Client: The target is a neutral zinc metallopeptidase from Streptomyces.

Target sequence: MFAILAATVLGAGGLAGTANADVEPPADEASVTAYIKKTIEDSAYPYWGNWLKSHNLQQAEPLYKIIQRGETYQDACDGTISSSDVPSAFYCPQDVRQDGVLYEGVLVFPVETMLAMQLGEVHGQYSEKAGEFTVATTVTHEMGHWVQDVLVYQKAEPPLKPGKHTELMADCFSGVWAAAKGEGALTVADFEAAVESRKKAGDTNFTEPDHHGTPQERANAWKIGFFGLSNSPGSYPENCIDEYWRS

Starting nanobody, numbered sequentially along its chain: QWQLVESGGGLVQAGGSLRLSCTASGFTISGYRTGWYRQTAGNEREWVAFIRKEDRTNYADSVKGRFTISRDNAKNTVYLQMNSLKPEDTAVYYCATFKGSSRSGYWDQVYWGQGTPVTVSS

A model of the two together, with the target as the first chain:
Amino acid sequence: MFAILAATVLGAGGLAGTANADVEPPADEASVTAYIKKTIEDSAYPYWGNWLKSHNLQQAEPLYKIIQRGETYQDACDGTISSSDVPSAFYCPQDVRQDGVLYEGVLVFPVETMLAMQLGEVHGQYSEKAGEFTVATTVTHEMGHWVQDVLVYQKAEPPLKPGKHTELMADCFSGVWAAAKGEGALTVADFEAAVESRKKAGDTNFTEPDHHGTPQERANAWKIGFFGLSNSPGSYPENCIDEYWRS
Amino acid sequence: QWQLVESGGGLVQAGGSLRLSCTASGFTISGYRTGWYRQTAGNEREWVAFIRKEDRTNYADSVKGRFTISRDNAKNTVYLQMNSLKPEDTAVYYCATFKGSSRSGYWDQVYWGQGTPVTVSS
């Protein structure tokens, strides 16, 4: 619904994204938008809120932005302007005030990129296993970065280890969230979509100093969150912290 | 080019006070989370305090009630007021500012000052 007749605007540069303001968002983009909102609001945020409370940590609330087609978002972290098709979702750990509410960090989801992931374009690679749970896994990976941020400033856990450990821990937290949905909540296809998405996110260029983890490392991290360790079975965020932060 | 410069360290007797300053250049410090850390020889840096947007603050348990972090936006400076100092507060104190997002390696993009030594004698 961006009949932004809005118009309003309109210096020469002010018309970006308002051309054809009577064009409805594509139905599949509206569907993935709703799915992202539901994943955060109905599932992942309540899970982490309860976990924080059980550890005597203050409730934190991130803002999330789903960048719609024709929109841009400039983040407060490095000033990068993102459109709806930038290659990745991300987390910006800067506080933001919006409508009188102070949010602790911002989750950013480009709608075209998220839809492309659902349809099989996962981190520049085709995945026949991709589906709705590919999106959920990506969303909850970024929420894992939000949990890391909360732990940094509430638990005095800085600094995080550089390089791949922060990515692997976020993958692990996504796996913890997935297991918390309950026995039988995931189909085999959902599990395969999650694992495949982490493999496709893995680095295949090992010359970079801040390597993000190999495909196998990313998949294993998610599985450690989901199944636990052999000597500590079960889905606990502490397994992720011990494995990827403190070890 | 982002720079942080600490000052105000020195020698003080137990029970005394010091105020450390962290002055930023090349960016507006109030737009970012800024923290104080301290380090003793052979150990990893220990977080001490953070100041965030709207002067929200957090402290390590070891310093709560004794240390106060604050900010003067006009001077682009963050302070650490250290009262009731103990010998175990002896360390080099660093300020740090965090930049970036998870996409840009936020957790790896910490800007550190040079450090200011604090010695608390018994």

Consultant: Every structure and outcome here is a computed prediction, not a laboratory measurement.

Client: Does the first trial, Lys53Leu/Asn58Ser/Gly100Lys, make the binder stronger, weaker or no different?

Consultant: Weaker, by prediction. Binder Lys53 originally rests against target Asp95, while Asn58 and Gly100 only graze the target. Leucine removes a positive charge beside that acid, but the variant has no reliable pose, so the cause is uncertain.

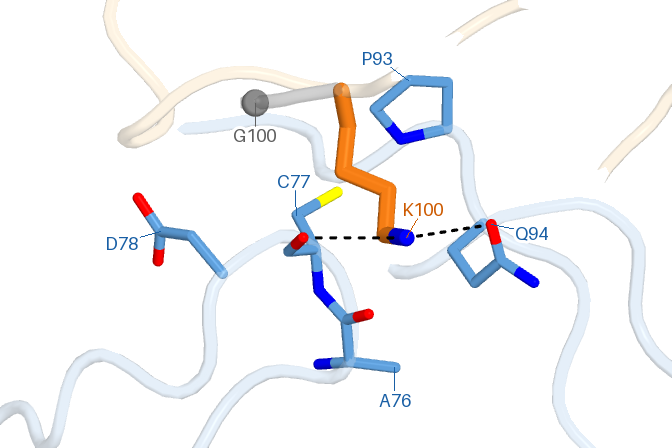
Gly100Lys is shown near target Cys77, Asp78 and Pro93, with the old side chain gray, the new one orange and target residues blue. Only one of the repeated predictions is pictured each time, with dashes for its possible hydrogen bonds; the text goes by what most predictions agree on, which may be fewer bonds.

Client: What happens to affinity with Gly31His/Arg52Trp/Gly100Ser?

Consultant: Predicted affinity falls. Binder Arg52, in CDR2, forms salt bridges with target Asp95 and Glu104. Tryptophan is uncharged and may be too bulky there, though no dependable pose confirms this.

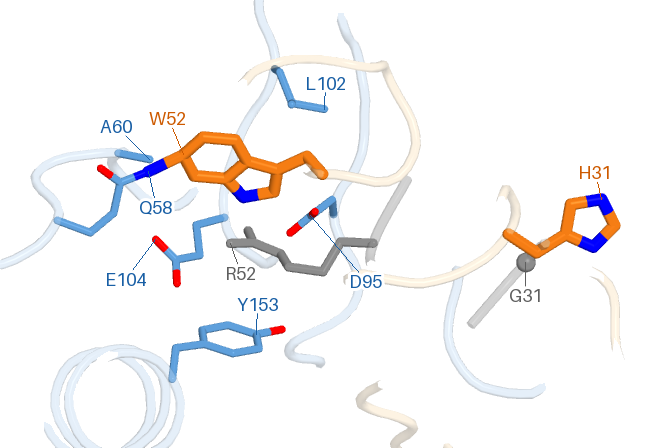
Arg52Trp/Gly31His is shown with target Asp95, Leu102, Glu104 and Tyr153.

Client: How does Ser101Ile/Arg103Met stack up against the incumbent?

Consultant: Far behind on predicted binding, with no trustworthy pose. In the binder's CDR3, Ser101 nestles against target Cys77, Phe90 and Cys92, while Arg103 pairs with target Asp75 and hydrogen-bonds to Ser82. Isoleucine may crowd its site, and methionine cannot replace those polar bonds.

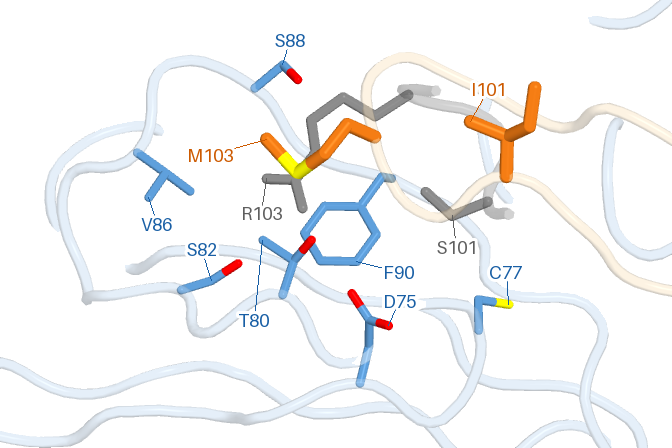
Ser101Ile/Arg103Met is shown with target Asp75, Cys77, Ser82 and Phe90.

Client: Is Gly100Phe/Ser101Tyr/Ser102Tyr stronger, weaker or unchanged?

Consultant: It is modelled as weaker. Binder Ser102 pairs backbones with target Tyr91 and hydrogen-bonds to Glu142. Three consecutive aromatic rings may overfill this stretch, but the variant cannot be placed reliably.

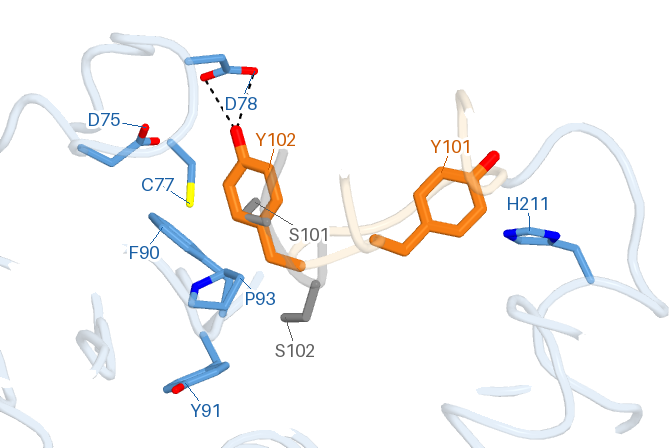
Ser101Tyr/Ser102Tyr is shown with target Cys77, Phe90 and Tyr91.

Client: What does Gly31Asn/Arg52Ser do to affinity?

Consultant: Predicted affinity rises, making this the incumbent. Binder position 52 trades its salt bridges for a serine hydrogen bond to target Asp95, while position 31, in CDR1, remains peripheral. Binder Glu54 now settles against target Asp95 and Val96, as binder Lys53 eases away. The smaller side chain may let CDR2 seat better, though neither mutation is tested alone.

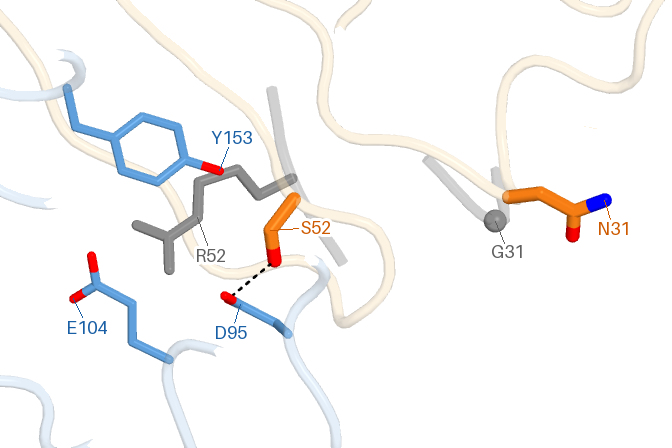
Arg52Ser/Gly31Asn is shown with target Asp95, Glu104 and Tyr153.

Client: Where does Tyr32Asn/Ser52Ala stand against that incumbent?

Consultant: Far behind in predicted binding. Binder Tyr32 lies against target Gln94, and binder Ser52 bonds to target Asp95. Losing the ring, the hydroxyl or both could loosen the hold on that loop; there is no credible pose to distinguish them.

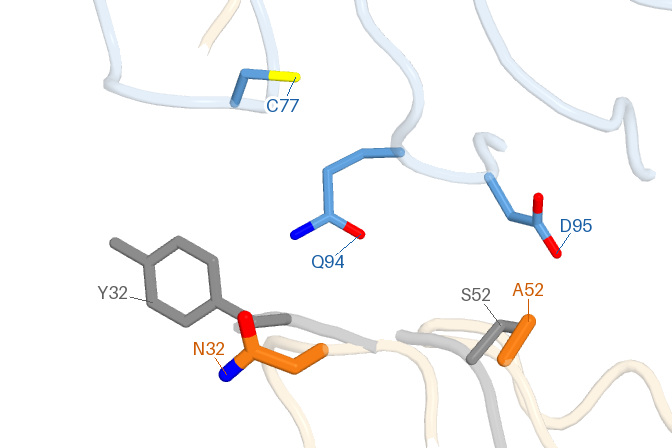
Tyr32Asn/Ser52Ala is shown with target Cys77, Gln94 and Asp95.

Client: How would you class Asn31Lys/Lys53Asn/Trp107Arg: stronger, weaker or the same?

Consultant: Stronger in the predictions, so all three carry forward. Binder Asn53 fits against target Gln94 and bonds to the Asp95 backbone, where lysine only brushed past. Binder Lys31 stays marginal. Binder position 107 gives up tryptophan's broad contact around target Gln148 and Val152, and the arginine lies against target Asp210. Added backbone bonding and complementary charge may outweigh that loss.

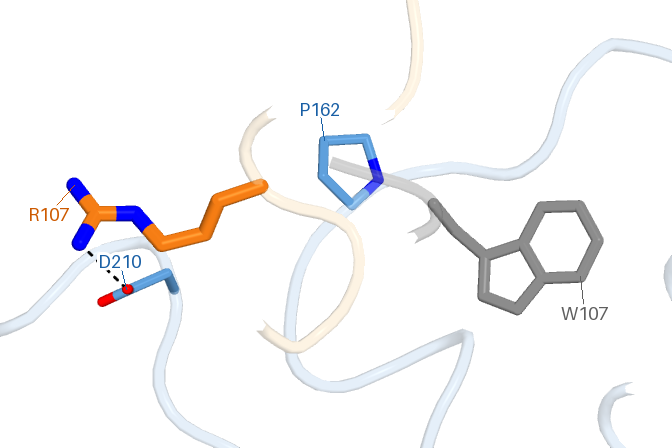
Trp107Arg is shown with target Pro162 and Asp210, with the old binder laid onto the new pose.

Client: How does affinity respond to Lys31Gly/Ser102Asp/Arg103His?

Consultant: It is predicted to fall. Binder position 102 loses its bonds to target Tyr91 and Glu142, perhaps because nearby acids repel aspartate. Binder His103 keeps contact with target Phe90 but lacks arginine's salt bridges to Asp75 and Asp78. Position 31 hardly touches either way.

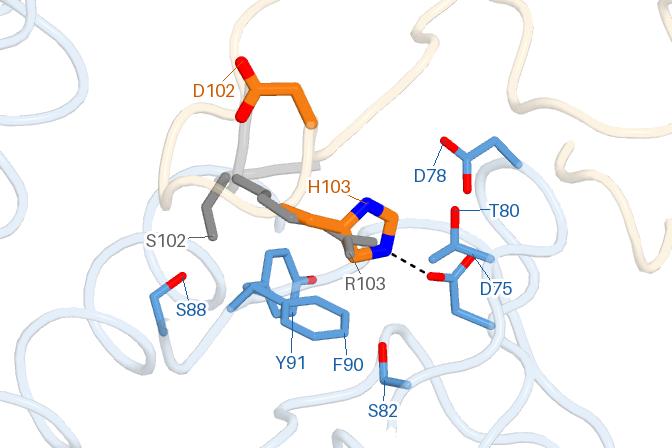
Ser102Asp/Arg103His is shown with target Asp75, Asp78, Phe90 and Tyr91.

Client: How does Arg33Met/Ser102Trp/Gly105Gln compare with the incumbent?

Consultant: It trails in computed binding. Binder Met33 loses arginine's salt bridge to target Asp149, and binder Gln105 swaps a backbone bond with target Gly163 for a hydrogen bond to His212. Binder Trp102 retains backbone pairing with target Tyr91 and reaches Leu160 and Thr166, but loses Glu142. The extra packing apparently fails to repay the polar losses.

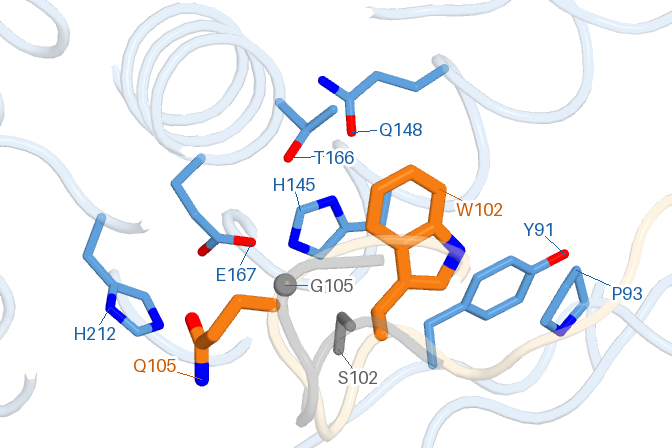
Ser102Trp/Gly105Gln is shown with target Tyr91, His145, Thr166 and His212.

Client: Stronger, weaker or no change for Gly100Phe/Arg103His/Asp108Tyr?

Consultant: Much stronger, as modelled, and it becomes the incumbent. Binder Phe100 presses against target Cys77 and Pro93, nonpolar surface that glycine scarcely reached. Binder His103 exchanges salt bridges for hydrogen bonds to target Ser82 and Ser88. Binder Tyr108 only skims target Pro158 and Pro159, but replaces an acid with no steady partner.

The pose also shifts, giving binder Ser52 and Arg56 backbone hydrogen bonds to target Tyr153. Phe100 and His103 each appeared in a losing combination earlier, so context seems to matter, and no single mutation earns the credit.

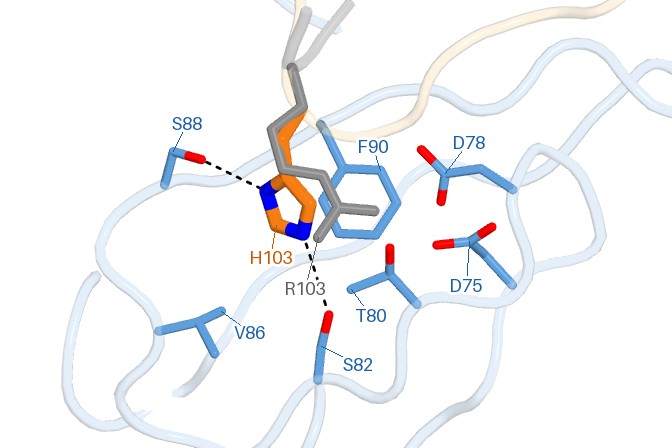
Arg103His is shown with target Asp75, Ser82, Ser88 and Phe90.

Client: What becomes of affinity with Glu54Ser/Arg56Tyr?

Consultant: Expected affinity drops sharply. Binder Glu54 forms a salt bridge with target Arg97, and binder Arg56 does so with target Asp95 and Glu104. In the shifted pose, serine hardly reaches the target, while tyrosine hydrogen-bonds to Glu104 without supplying a charge. Losing the matched charges probably explains the drop.

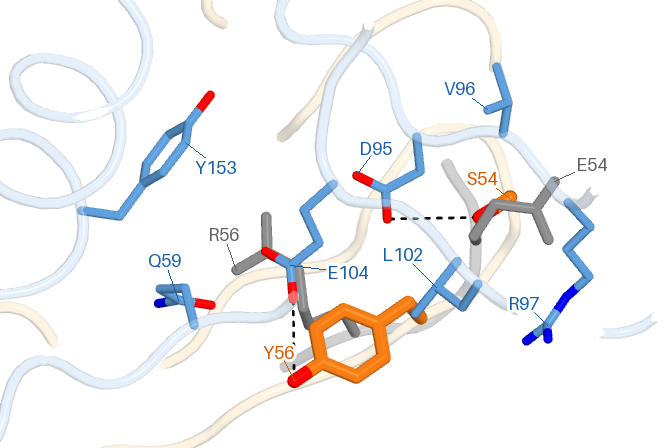
Glu54Ser/Arg56Tyr is shown with target Asp95, Arg97 and Glu104.

Client: Is Asn58Tyr/Gly105Ser/Tyr106His ahead of the incumbent, behind or level?

Consultant: Far behind, by prediction. Binder Tyr106 sits among target Tyr91, Pro93, His145 and Val152 and hydrogen-bonds to Asp149. The smaller histidine keeps only His145 and adds a bond to Glu167, plausibly leaving that pocket underfilled. As the pose moves, binder positions 58 and 105 also find new partners, losing their respective bonds to target Tyr153 and Thr166.

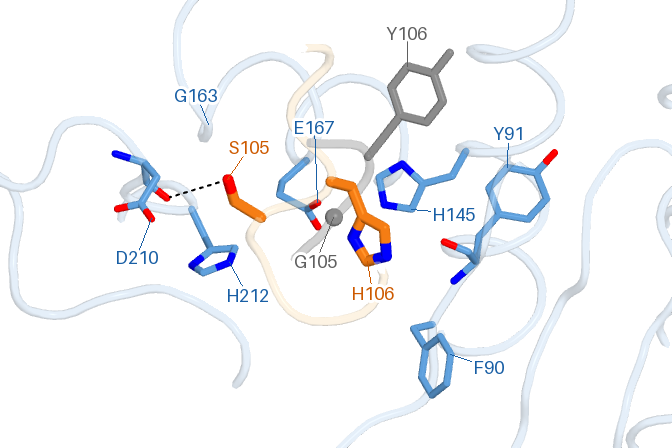
Gly105Ser/Tyr106His is shown with target Tyr91, His145, Glu167 and His212.

Client: Which bin takes Ser52Phe/Phe100Arg: stronger, weaker or unchanged?

Consultant: Much weaker in the predictions, with no convincing pose. A large ring replaces the binder serine bonded to target Asp95, and a charge replaces the binder ring against target Cys77 and Pro93. Either mismatch could be responsible.

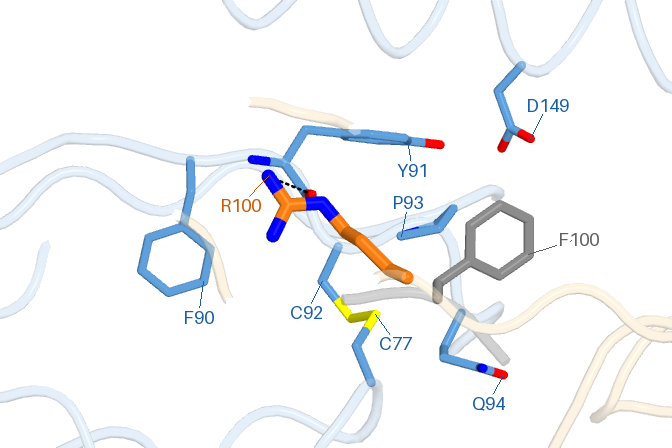
Phe100Arg is shown with target Cys77, Cys92 and Pro93.

Client: Which way does affinity go with Ser102His/Tyr108Val?

Consultant: Predicted affinity falls. In the incumbent's pose, binder Ser102 hydrogen-bonds to target Asp75 and Asp78; histidine keeps only the Asp75 bond. Binder Val108 reaches target Tyr153, but binder Ser52 and Arg56 lose their backbone bonds to it. Those losses may outweigh the new contacts.

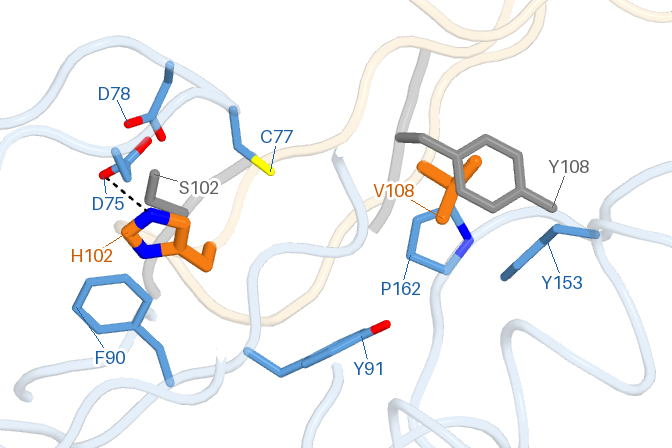
Ser102His/Tyr108Val is shown with target Asp75, Asp78, Phe90 and Tyr153.

Client: Which design is best overall?

Consultant: The one carrying Gly31Lys/Arg52Ser/Lys53Asn/Gly100Phe/Arg103His/Trp107Arg/Asp108Tyr. It is predicted to bind far better than the start, with a confidently modelled interface.

Final sequence: QWQLVESGGGLVQAGGSLRLSCTASGFTISKYRTGWYRQTAGNEREWVAFISNEDRTNYADSVKGRFTISRDNAKNTVYLQMNSLKPEDTAVYYCATFKFSSHSGYRYQVYWGQGTPVTVSS

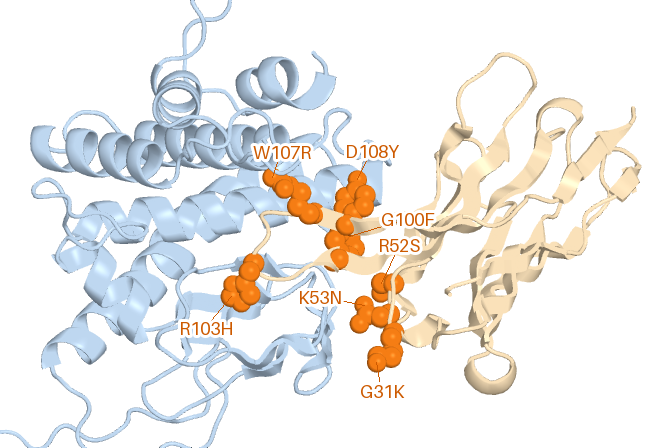
The final complex shows the target in pale blue and the binder in pale orange, with side chains that differ from the start as orange spheres.

Client: What does this target want from a binder?

Consultant: The predictions favor a polar CDR2: a small hydrogen-bonding serine at 52 and asparagine at 53 against target Asp95, an acid at 54 facing target Arg97, and arginine at 56 facing target Asp95 and Glu104. In CDR1, they favor keeping Tyr32, along with Arg33 for target Asp149.

In CDR3, they favor phenylalanine at 100 over target Cys77 and Pro93, and tyrosine at 106 beside target His145 and Asp149. Binder positions 101, 102 and 105 stay small, while His103 and Arg107 supply hydrogen bonds.

They disfavor combinations that put bulk at binder positions 52, 101 or 102, a positive charge at 100 or an acid at 102, or that remove the charges at 54 and 56. Because the mutations come in groups, each preference remains an inference.